The target is an acyltransferase from an unclassified Dysgonomonas, possibly just one domain of it.

Target sequence: MLKKIVKKILGMEAPKPDLTYLQYIDNKGSHLKNGFALRVDIPVPGKKYVTLGKDSMLSGTIVFESEEGHVSIGNESNFSPGALLICRESIIIEDNVFISWGCTICDHGSHSLYYMDRRDDYQVMLDNYKNQRNINIGKDWDTVDVRPVRICSDAWIGMNTVIMQGVTIGRGAIIGANSVIKQDVPEFTIVAGNPAQTVAKLPNI

Starting antibody Fv, with heavy (H:) and light (L:) chains each numbered sequentially: VH: EVQLQQSGPELVKPGASVKMSCKASGYTFTSYMMHWVKQKPGQGLEWIGYIYPSDGDTKYNEKFKGKATLTSDKSSSTAYMELSSLTSEDSAVYYCARRFVLDYWGQGTLVTVSA VL: DIVMTQSPATLSVTPGDRVSLSCRASQSIIALLHWYRQKSHESPRLLIKYASNLQSGIPSRFSGSGSGSDFTLSINSVEPEDVGVYYCQNNFDFPATFGSGTKLEIK

Predicted complex (target, then binder):
């Protein structure tokens, strides 16, 4: 007690990080950096929501909006600050992938194309907010589909890119900054924009 | 309760086609992929392909391209598989199973190809 | 195609034994490996997903471990109802190939 008080007075004691999320991670030697966050909306006791390989560096946020979701991250991949994974089924990040600052990767459509379904969603969210419950409790996910996302080895995802459900980013592909990716990207191909267009082909080396 | 109810057994002649069904209940059919899996008598499991019922998008094991055709009907929550140009090698039980991880399976449809 | 190799082909055990079933992938599949049990005259049933996550409703005597290319399903005290064929499945790349199975028998 006295040591804690002295350290606090001298500004030597840092706030203890909240590490309760570690129970949801199977980590084979990757590094969870300052700023890394994990949100599990409907936690299942004992479940490993995230599987990490070796020497990946994680600084972004991973959000699970279902009991069943799973994120796999391989070896030596970088998950930058401000990047966001939103998962209900599966997001797979292979080895040596660079996910740059502010990217968003989501494996589901979020809301229905039909506005009446979105009105219903909003009323559920509003009721939850007013009653101090998680916003997404009782959301009707029946109006959207879920499609796994895969980012293959050696890909570089430029900053502030959005990757939509069901997309595979091929090995060694490069995504230009601020792109919106709605379709698969072939290996060793540079795409950019919204809608994303092929900019160039890269040598397979 | 999630259920995948498959159509009954089929006895067919070589060279014919057969179309089997997998009716889903207890969940939203259009939210998740549906897979098909082959099992020859006394043998292991072989992945055929999947379909996304929401828009009909498919992916096939190369071995089954030209053999299997996957379709679905959103209004009846039913997935279908058609097998064409049947041979004795197509005699098997065929399963449907849902989602990326195959968490629920149908009871199987036995197809017997006999001269 | 990713080849999944299971061993042993058959495992004969006494109730109460601890058993381990091996599955090896021909390349790294990270943890995208699932385990199924098929009892005689039944469809397969999911036991373990993503190498180590126990499916809801599966008894806690089942567990899974491994990553990369080497995976193990363990049953810490076999019961007579555990008889069947156990398959591992690659879910890393398509085709989503299965192993050839391990048949678990009671002596």
């Amino acid at each position: 007690m006295l040591k804690k008080i002295v350290k606090k007075i001298l500004g030597m004691e840092a706030p203890k990080p909240d590490l309760t999320y570690l129970q949801y991670i199977d980590n084979k030697g990757s590094h969870l950096k300052n700023g890394f966050a994990l949100r599990v909306d409907i936690p299942v006791p004992g479940k490993k929501y995230v599987t990490l390989g070796k020497d990946s560096m994680l600084s972004g946020t991973i959000v699970f909006e279902s009991e069943e979701g799973h994120v796999s991250i391989g070896n030596e991949s970088n998950f930058s600050p401000g990047a966001l994974l939103i998962c209900r089924e599966s997001i797979i990040i292979e080895d040596n992938v660079f996910i740059s600052w502010g990217c968003t990767i989501c494996d589901h459509g979020s809301h229905s194309l039909y506005y009446m379904d979105r009105r219903d969603d909003y009323q559920v969210m509003l009721d939850n907010y007013k009653n101090q419950r998680n916003i997404n409790i009782g959301k009707d996910w029946d109006t959207v589909d879920v499609r796994p996302v895969r980012i293959c080895s050696d890909a570089w995802i430029g900053m502030n890119t959005v990757i939509m459900q069901g997309v595979t980013i091929g090995r060694g592909a490069i995504i230009g900054a601020n792109s919106v990716i709605k379709q698969d990207v072939p290996e060793f191909t540079i795409v950019a924009g919204n809608p994303a267009q092929t900019v160039a082909k890269l040598p397979n080396i | 309760e999630v259920q995948l109810q498959q159509s009954g057994p089929e006895l067919v002649k070589p060279g014919a086609s057969v179309k089997m069904s997998c009716k889903a209940s207890g969940y939203t059919f259009t939210s998740y992929m549906m897979h098909w899996v082959k099992q020859k008598p006394g043998q292991g499991l072989e992945w055929i392909g999947y379909i996304y019922p929401s828009d009909g998008d498919t992916k096939y094991n190369e071995k089954f391209k030209g053999k299997a055709t996957l379709t679905s009907d959103k209004s009846s929550s039913t997935a279908y598989m058609e097998l064409s140009s049947l041979t004795s090698e197509d005699s098997a039980v065929y399963y449907c199973a849902r989602r990326f991880v195959l968490d629920y399976w149908g009871q199987g449809t036995l197809v017997t190809v006999s001269a | 195609d990713i080849v999944m190799t299971q061993s042993p082909a058959t495992l004969s055990v006494t109730p109460g034994d601890r058993v381990s079933l091996s599955c090896r992938a021909s390349q790294s599949i990270i943890a995208l490996l699932h385990w199924y049990r098929q009892k005689s005259h039944e469809s397969p049933r999911l036991l373990i997903k993503y190498a180590s996550n126990l499916q809801s409703g599966i008894p806690s005597r089942f567990s899974g471990s491994g990553s990369g290319s080497d995976f193990t399903l363990s049953i810490n005290s076999v019961e007579p109802e555990d008889v069947g064929v156990y398959y591992c499945q690659n879910n890393f790349d398509f085709p989503a190939t299965f192993g050839s199975g391990t048949k678990l028998e009671i002596k």

All structures and binding outcomes here are computed predictions, and none has been measured in an experiment.

The first design combines L:A31G and L:D93G. L:A31 rests against the target's T51, and L:D93 forms a salt bridge with its R150 (target residues carry no prefix). The modelled interaction gets stronger, and both substitutions are kept. The glycines only graze those partners, but L:N91 gains a backbone hydrogen bond to R150 and L:S67 meets K28. Smaller residues may let the light chain settle differently, outweighing the lost salt bridge.

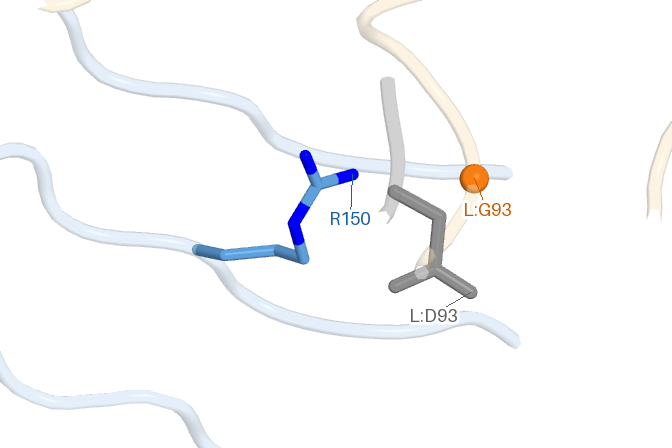
L:D93G beside R150, with the old side chain in gray, the new one in orange and target residues in blue. Each close-up shows one of several predicted models, with close polar atoms joined by dashes; the description keeps to bonds found in a majority of the models.

Next come H:R99K, L:F94Y and L:A96L. H:R99 lies against E68 and E89, pairing with the charge of E89, while neither light-chain residue has a steady target contact. The set is predicted to be helpful and joins the best design so far. H:K99 only brushes the glutamates here, the other two still make no steady contact, and H:Y32 gains packing on E89. Several other contacts vanish, so the gain has no clear explanation.

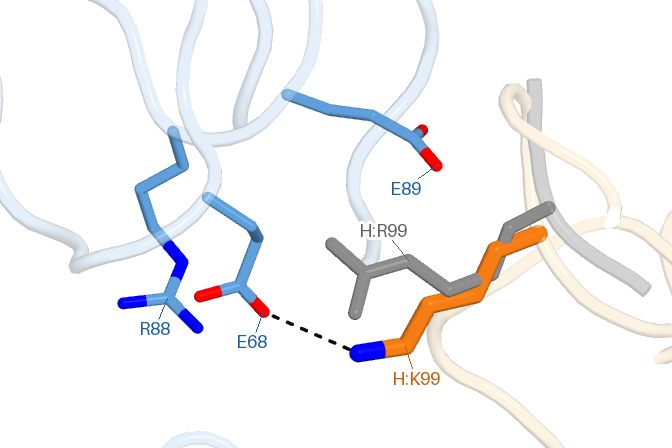
H:R99K with target E68, R88 and E89.

H:Y52R and H:S54Q replace a tyrosine that packs on R147 and a serine that hydrogen-bonds to D145 and R147. The modelled interaction gets much weaker, and the pair is dropped. The antibody can no longer be placed with confidence. Arginine may repel R147, or glutamine may be too long for the serine's bonds.

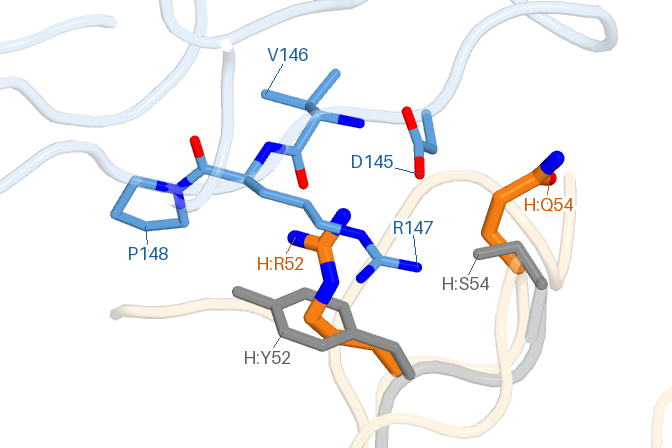
H:Y52R and H:S54Q overlaid on the earlier pose, with target D145, V146, R147 and P148.

Another design makes H:S54G, L:Y50D and L:N53S. Besides the serine's bonds to D145 and R147, this involves L:Y50, which leans on the target's histidine H70, and L:N53, which packs on K47 and K48 and hydrogen-bonds to the K48 backbone. The combination is predicted to be very harmful and is discarded. No reliable pose emerges, perhaps because three contacting side chains shrink at once.

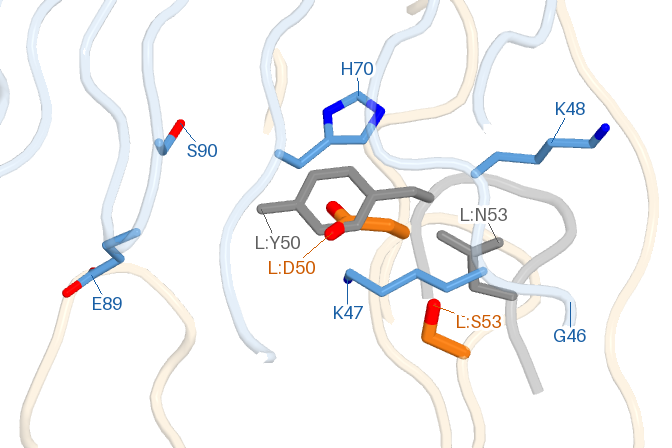
L:N53S and L:Y50D with target G46, K47, K48, H70, E89 and S90.

H:F100Q is tried alone. The phenylalanine sits against E89, S90 and P148, and its backbone hydrogen-bonds to E89. With glutamine, the modelled interaction weakens sharply, so H:F100 stays. The binding position becomes uncertain, suggesting that a flexible polar side chain cannot replace a flat, nonpolar ring here.

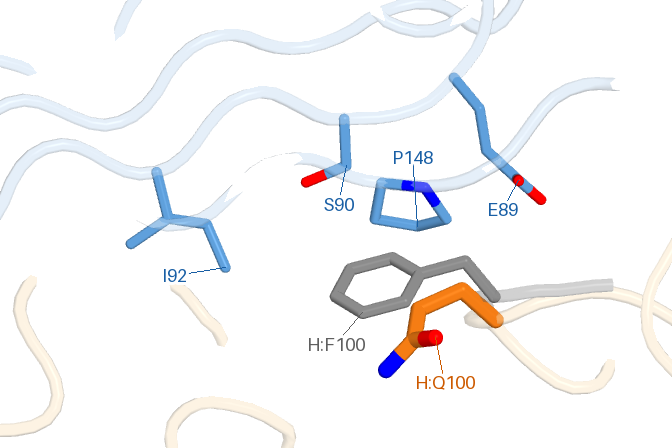
H:F100Q overlaid on the earlier pose, with target E89, S90, I92 and P148.

L:N53S now appears by itself, replacing the asparagine that touches K47 and K48 and bonds to the K48 backbone. It is predicted to be strongly harmful and is not kept. Serine hardly reaches either lysine, and new contacts from L:S52 to D26 and H:F100 to I92 do not compensate. It is probably too short for the backbone bond, which could also account for part of the earlier three-substitution loss.

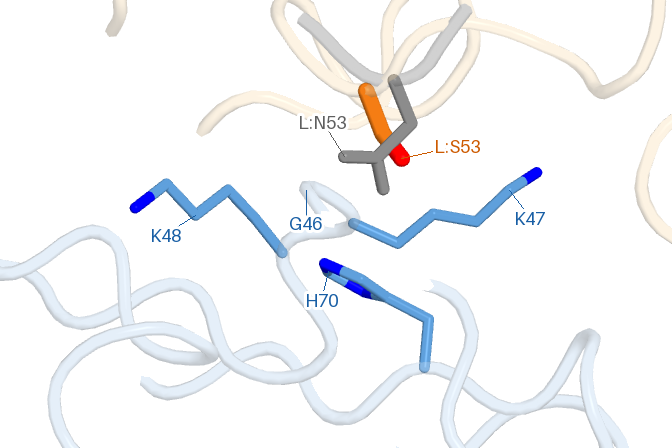
L:N53S with target G46, K47, K48 and H70.

The next design joins H:M33S, H:D57G and the reversion L:G31A. H:M33 packs on P148, whereas H:D57 and L:G31 only skim R147 and T51, respectively. The modelled interaction becomes far weaker, and all three are set aside. No dependable pose is found. Losing methionine's nonpolar contact with the proline is a plausible cause, though it is not tested separately.

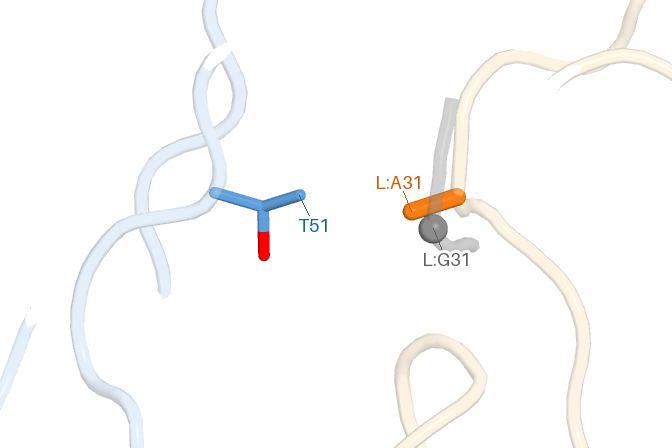
L:G31A with target T51.

H:F100Y and L:F92S alter two phenylalanines. The first covers E89, S90 and P148, and the second rests on E94 while its backbone bonds to R150. The prediction is that they do considerable harm, so both phenylalanines remain. The complex has no convincing arrangement. The added hydroxyl may not fit at H:100, or the ring at L:92 may be needed.

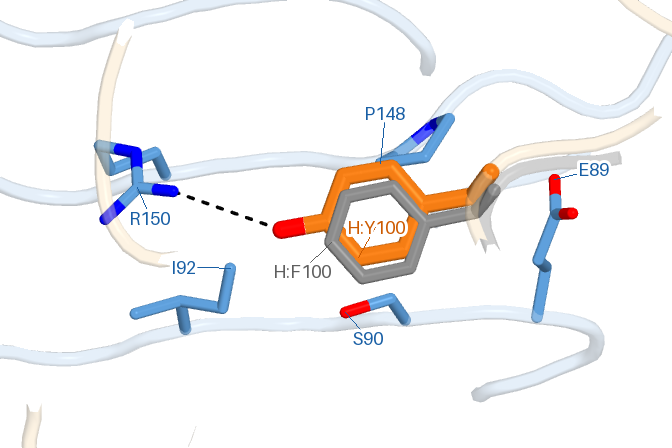
H:F100Y with target E89, S90, I92, P148 and R150.

H:S31Q lengthens a serine that hydrogen-bonds to the backbones of W141 and V144 and shares a backbone-to-backbone bond with V146. The modelled interaction strengthens, making this the best design so far. Glutamine keeps the W141 and V146 bonds and loses the one to V144. Elsewhere H:F100 regains I92, while H:D103 approaches the like-charged E68. A longer polar side chain may suit this loop's exposed backbone, but the contacts alone do not explain the gain.

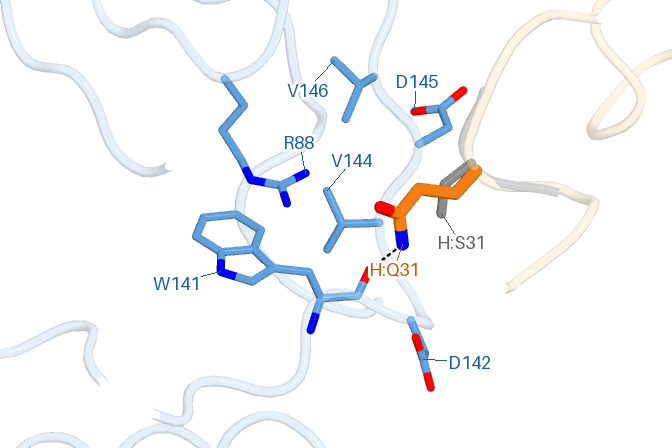
H:S31Q with target R88, W141, D142, V144, D145 and V146.

H:Q31S and H:K99R restore two starting residues. At this point H:Q31 bonds to W141 and V146, and H:K99 forms a salt bridge with E68. Going back is predicted to be harmful, so glutamine and lysine stay. Serine bonds to V144 instead of W141, and arginine pairs with E89. Undoing the helpful glutamine could explain the loss, leaving lysine's own advantage unsettled.

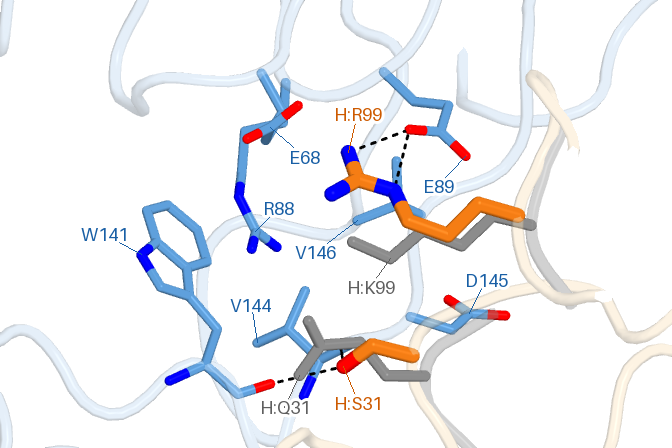
H:Q31S and H:K99R with target E68, R88, E89, W141, V144, D145 and V146.

Three aromatic residues enter with H:Q31F, H:D57W and L:F92Y. They replace the glutamine bonded to W141 and V146, the aspartate at the edge of R147, and the phenylalanine on E94. The modelled interaction gets a great deal weaker, and none is retained. H:F31 spreads over D142 through D145 but loses the W141 bond, and H:T28 stops packing on D142. H:W57 just grazes D184, while L:Y92 keeps the old contacts. A nonpolar ring may be a poor match for this acidic loop, although the tryptophan and tyrosine are not ruled out.

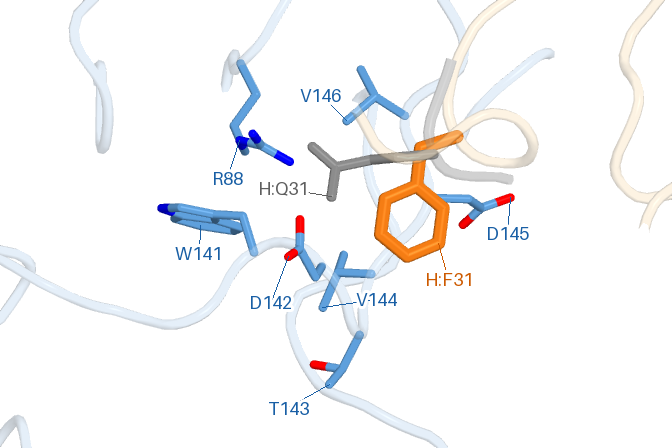
H:Q31F with target R88, W141, D142, T143, V144, D145 and V146.

H:F100A removes the ring that now touches E89, S90, I92 and P148. This substitution is predicted to be very harmful and is rejected. Alanine preserves the backbone bond to E89 but none of the packing. Together with the glutamine result, this points to the ring's bulk and nonpolar surface as what the site needs.

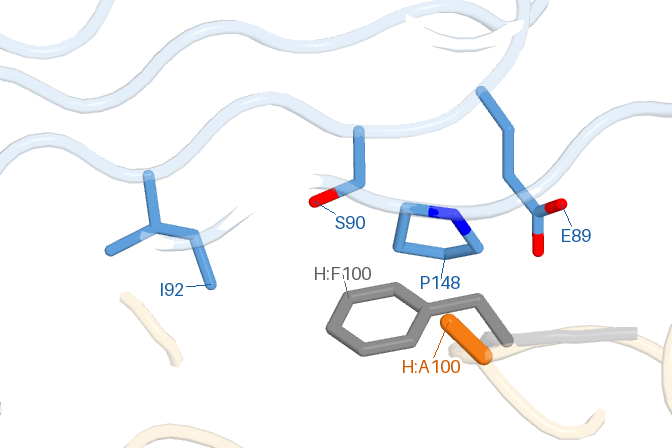
H:F100A with target E89, S90, I92 and P148.

L:G31E and L:Y50T change the glycine beside T51 and the tyrosine on H70. Here the modelled interaction is much weaker, and the best design so far stands. With no trustworthy pose, the cause is open: glutamate may crowd T51, or threonine may fall short of the histidine.

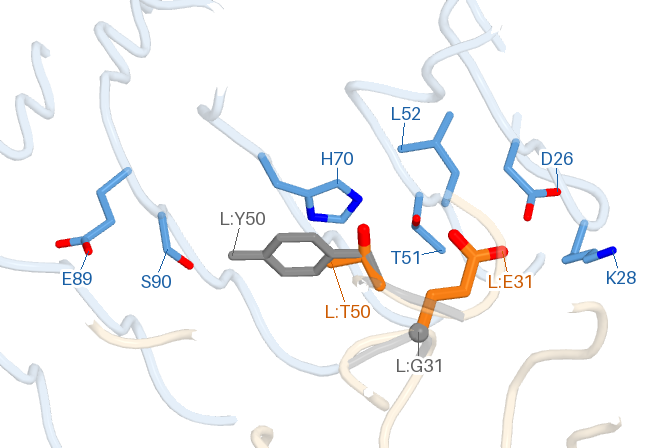
L:Y50T and L:G31E overlaid on the earlier pose, with target D26, K28, T51, L52, H70, E89 and S90.

H:Y52R returns alongside L:I30S and L:Y50L. The two tyrosines contact R147 and H70, respectively, and L:I30 lies across S72, I73 and G74. Together they are predicted to be severely harmful and are left out. The antibody's placement is again uncertain. Serine probably gives up the isoleucine's packing, leucine lacks a ring to lay on H70, and arginine would put a positive charge beside R147.

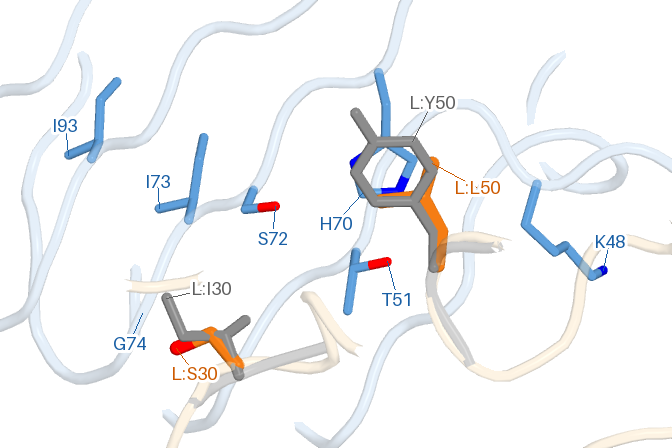
L:I30S and L:Y50L overlaid on the earlier pose, with target K48, T51, H70, S72, I73, G74 and I93.

H:Y32T and L:N53D replace the tyrosine on E89 and V146 and the asparagine bonded to the K48 backbone. The modelled interaction weakens greatly, and neither is adopted. Threonine scarcely meets E89, while aspartate gains a salt bridge with K47 but loses the backbone bond. Unlike asparagine, its charged side chain cannot donate a hydrogen bond. That may matter, as may the lost tyrosine packing.

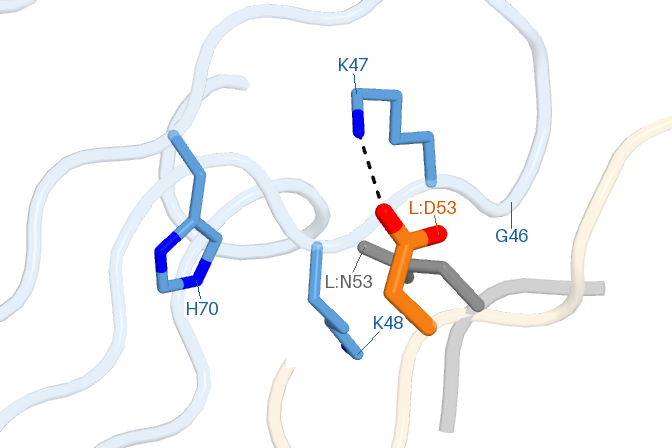
L:N53D with target G46, K47, K48 and H70.

The best design overall carries H:S31Q, H:R99K, L:A31G, L:D93G, L:F94Y and L:A96L. Its pose is confident, and it is predicted to bind far more strongly than the starting antibody.

Final sequence: VH: EVQLQQSGPELVKPGASVKMSCKASGYTFTQYMMHWVKQKPGQGLEWIGYIYPSDGDTKYNEKFKGKATLTSDKSSSTAYMELSSLTSEDSAVYYCARKFVLDYWGQGTLVTVSA VL: DIVMTQSPATLSVTPGDRVSLSCRASQSIIGLLHWYRQKSHESPRLLIKYASNLQSGIPSRFSGSGSGSDFTLSINSVEPEDVGVYYCQNNFGYPLTFGSGTKLEIK

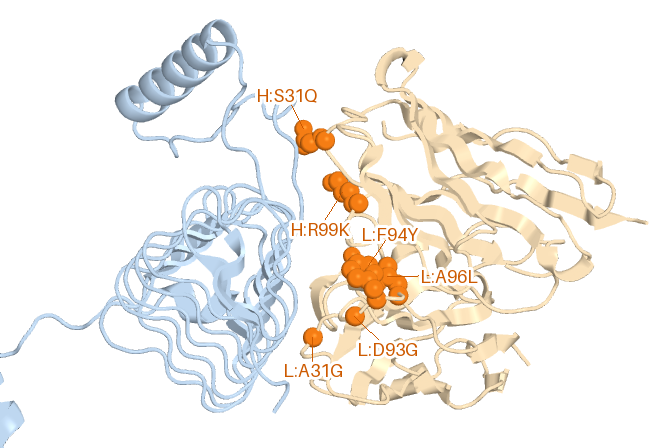
The whole final complex, with the target in pale blue, the antibody in pale orange and side chains that differ from the start as orange spheres.

For this target, the predictions most clearly favor three residues, each tested alone. Phenylalanine at H:100 covers E89, S90, I92 and P148, where alanine and glutamine fare much worse. Asparagine at L:53 reaches the K48 backbone, which serine does not. Glutamine at H:31 bonds to the W141 backbone and is preferred over serine.

Evidence from grouped substitutions is less certain. It favors keeping the tyrosines H:Y32 on E89 and V146, H:Y52 on R147 and L:Y50 on H70, along with the nonpolar H:M33 on P148, L:I30 on S72 through G74 and L:F92 on E94. The small polar H:S54 suits D145 and R147. The preferred design also has glycines at L:31 and L:93 and a lysine at H:99 facing E68.

The predictions argue against shrinking these packing side chains, placing a positive charge beside R147, or trading hydrogen bonds to the target's backbone for extra bulk or a new salt bridge.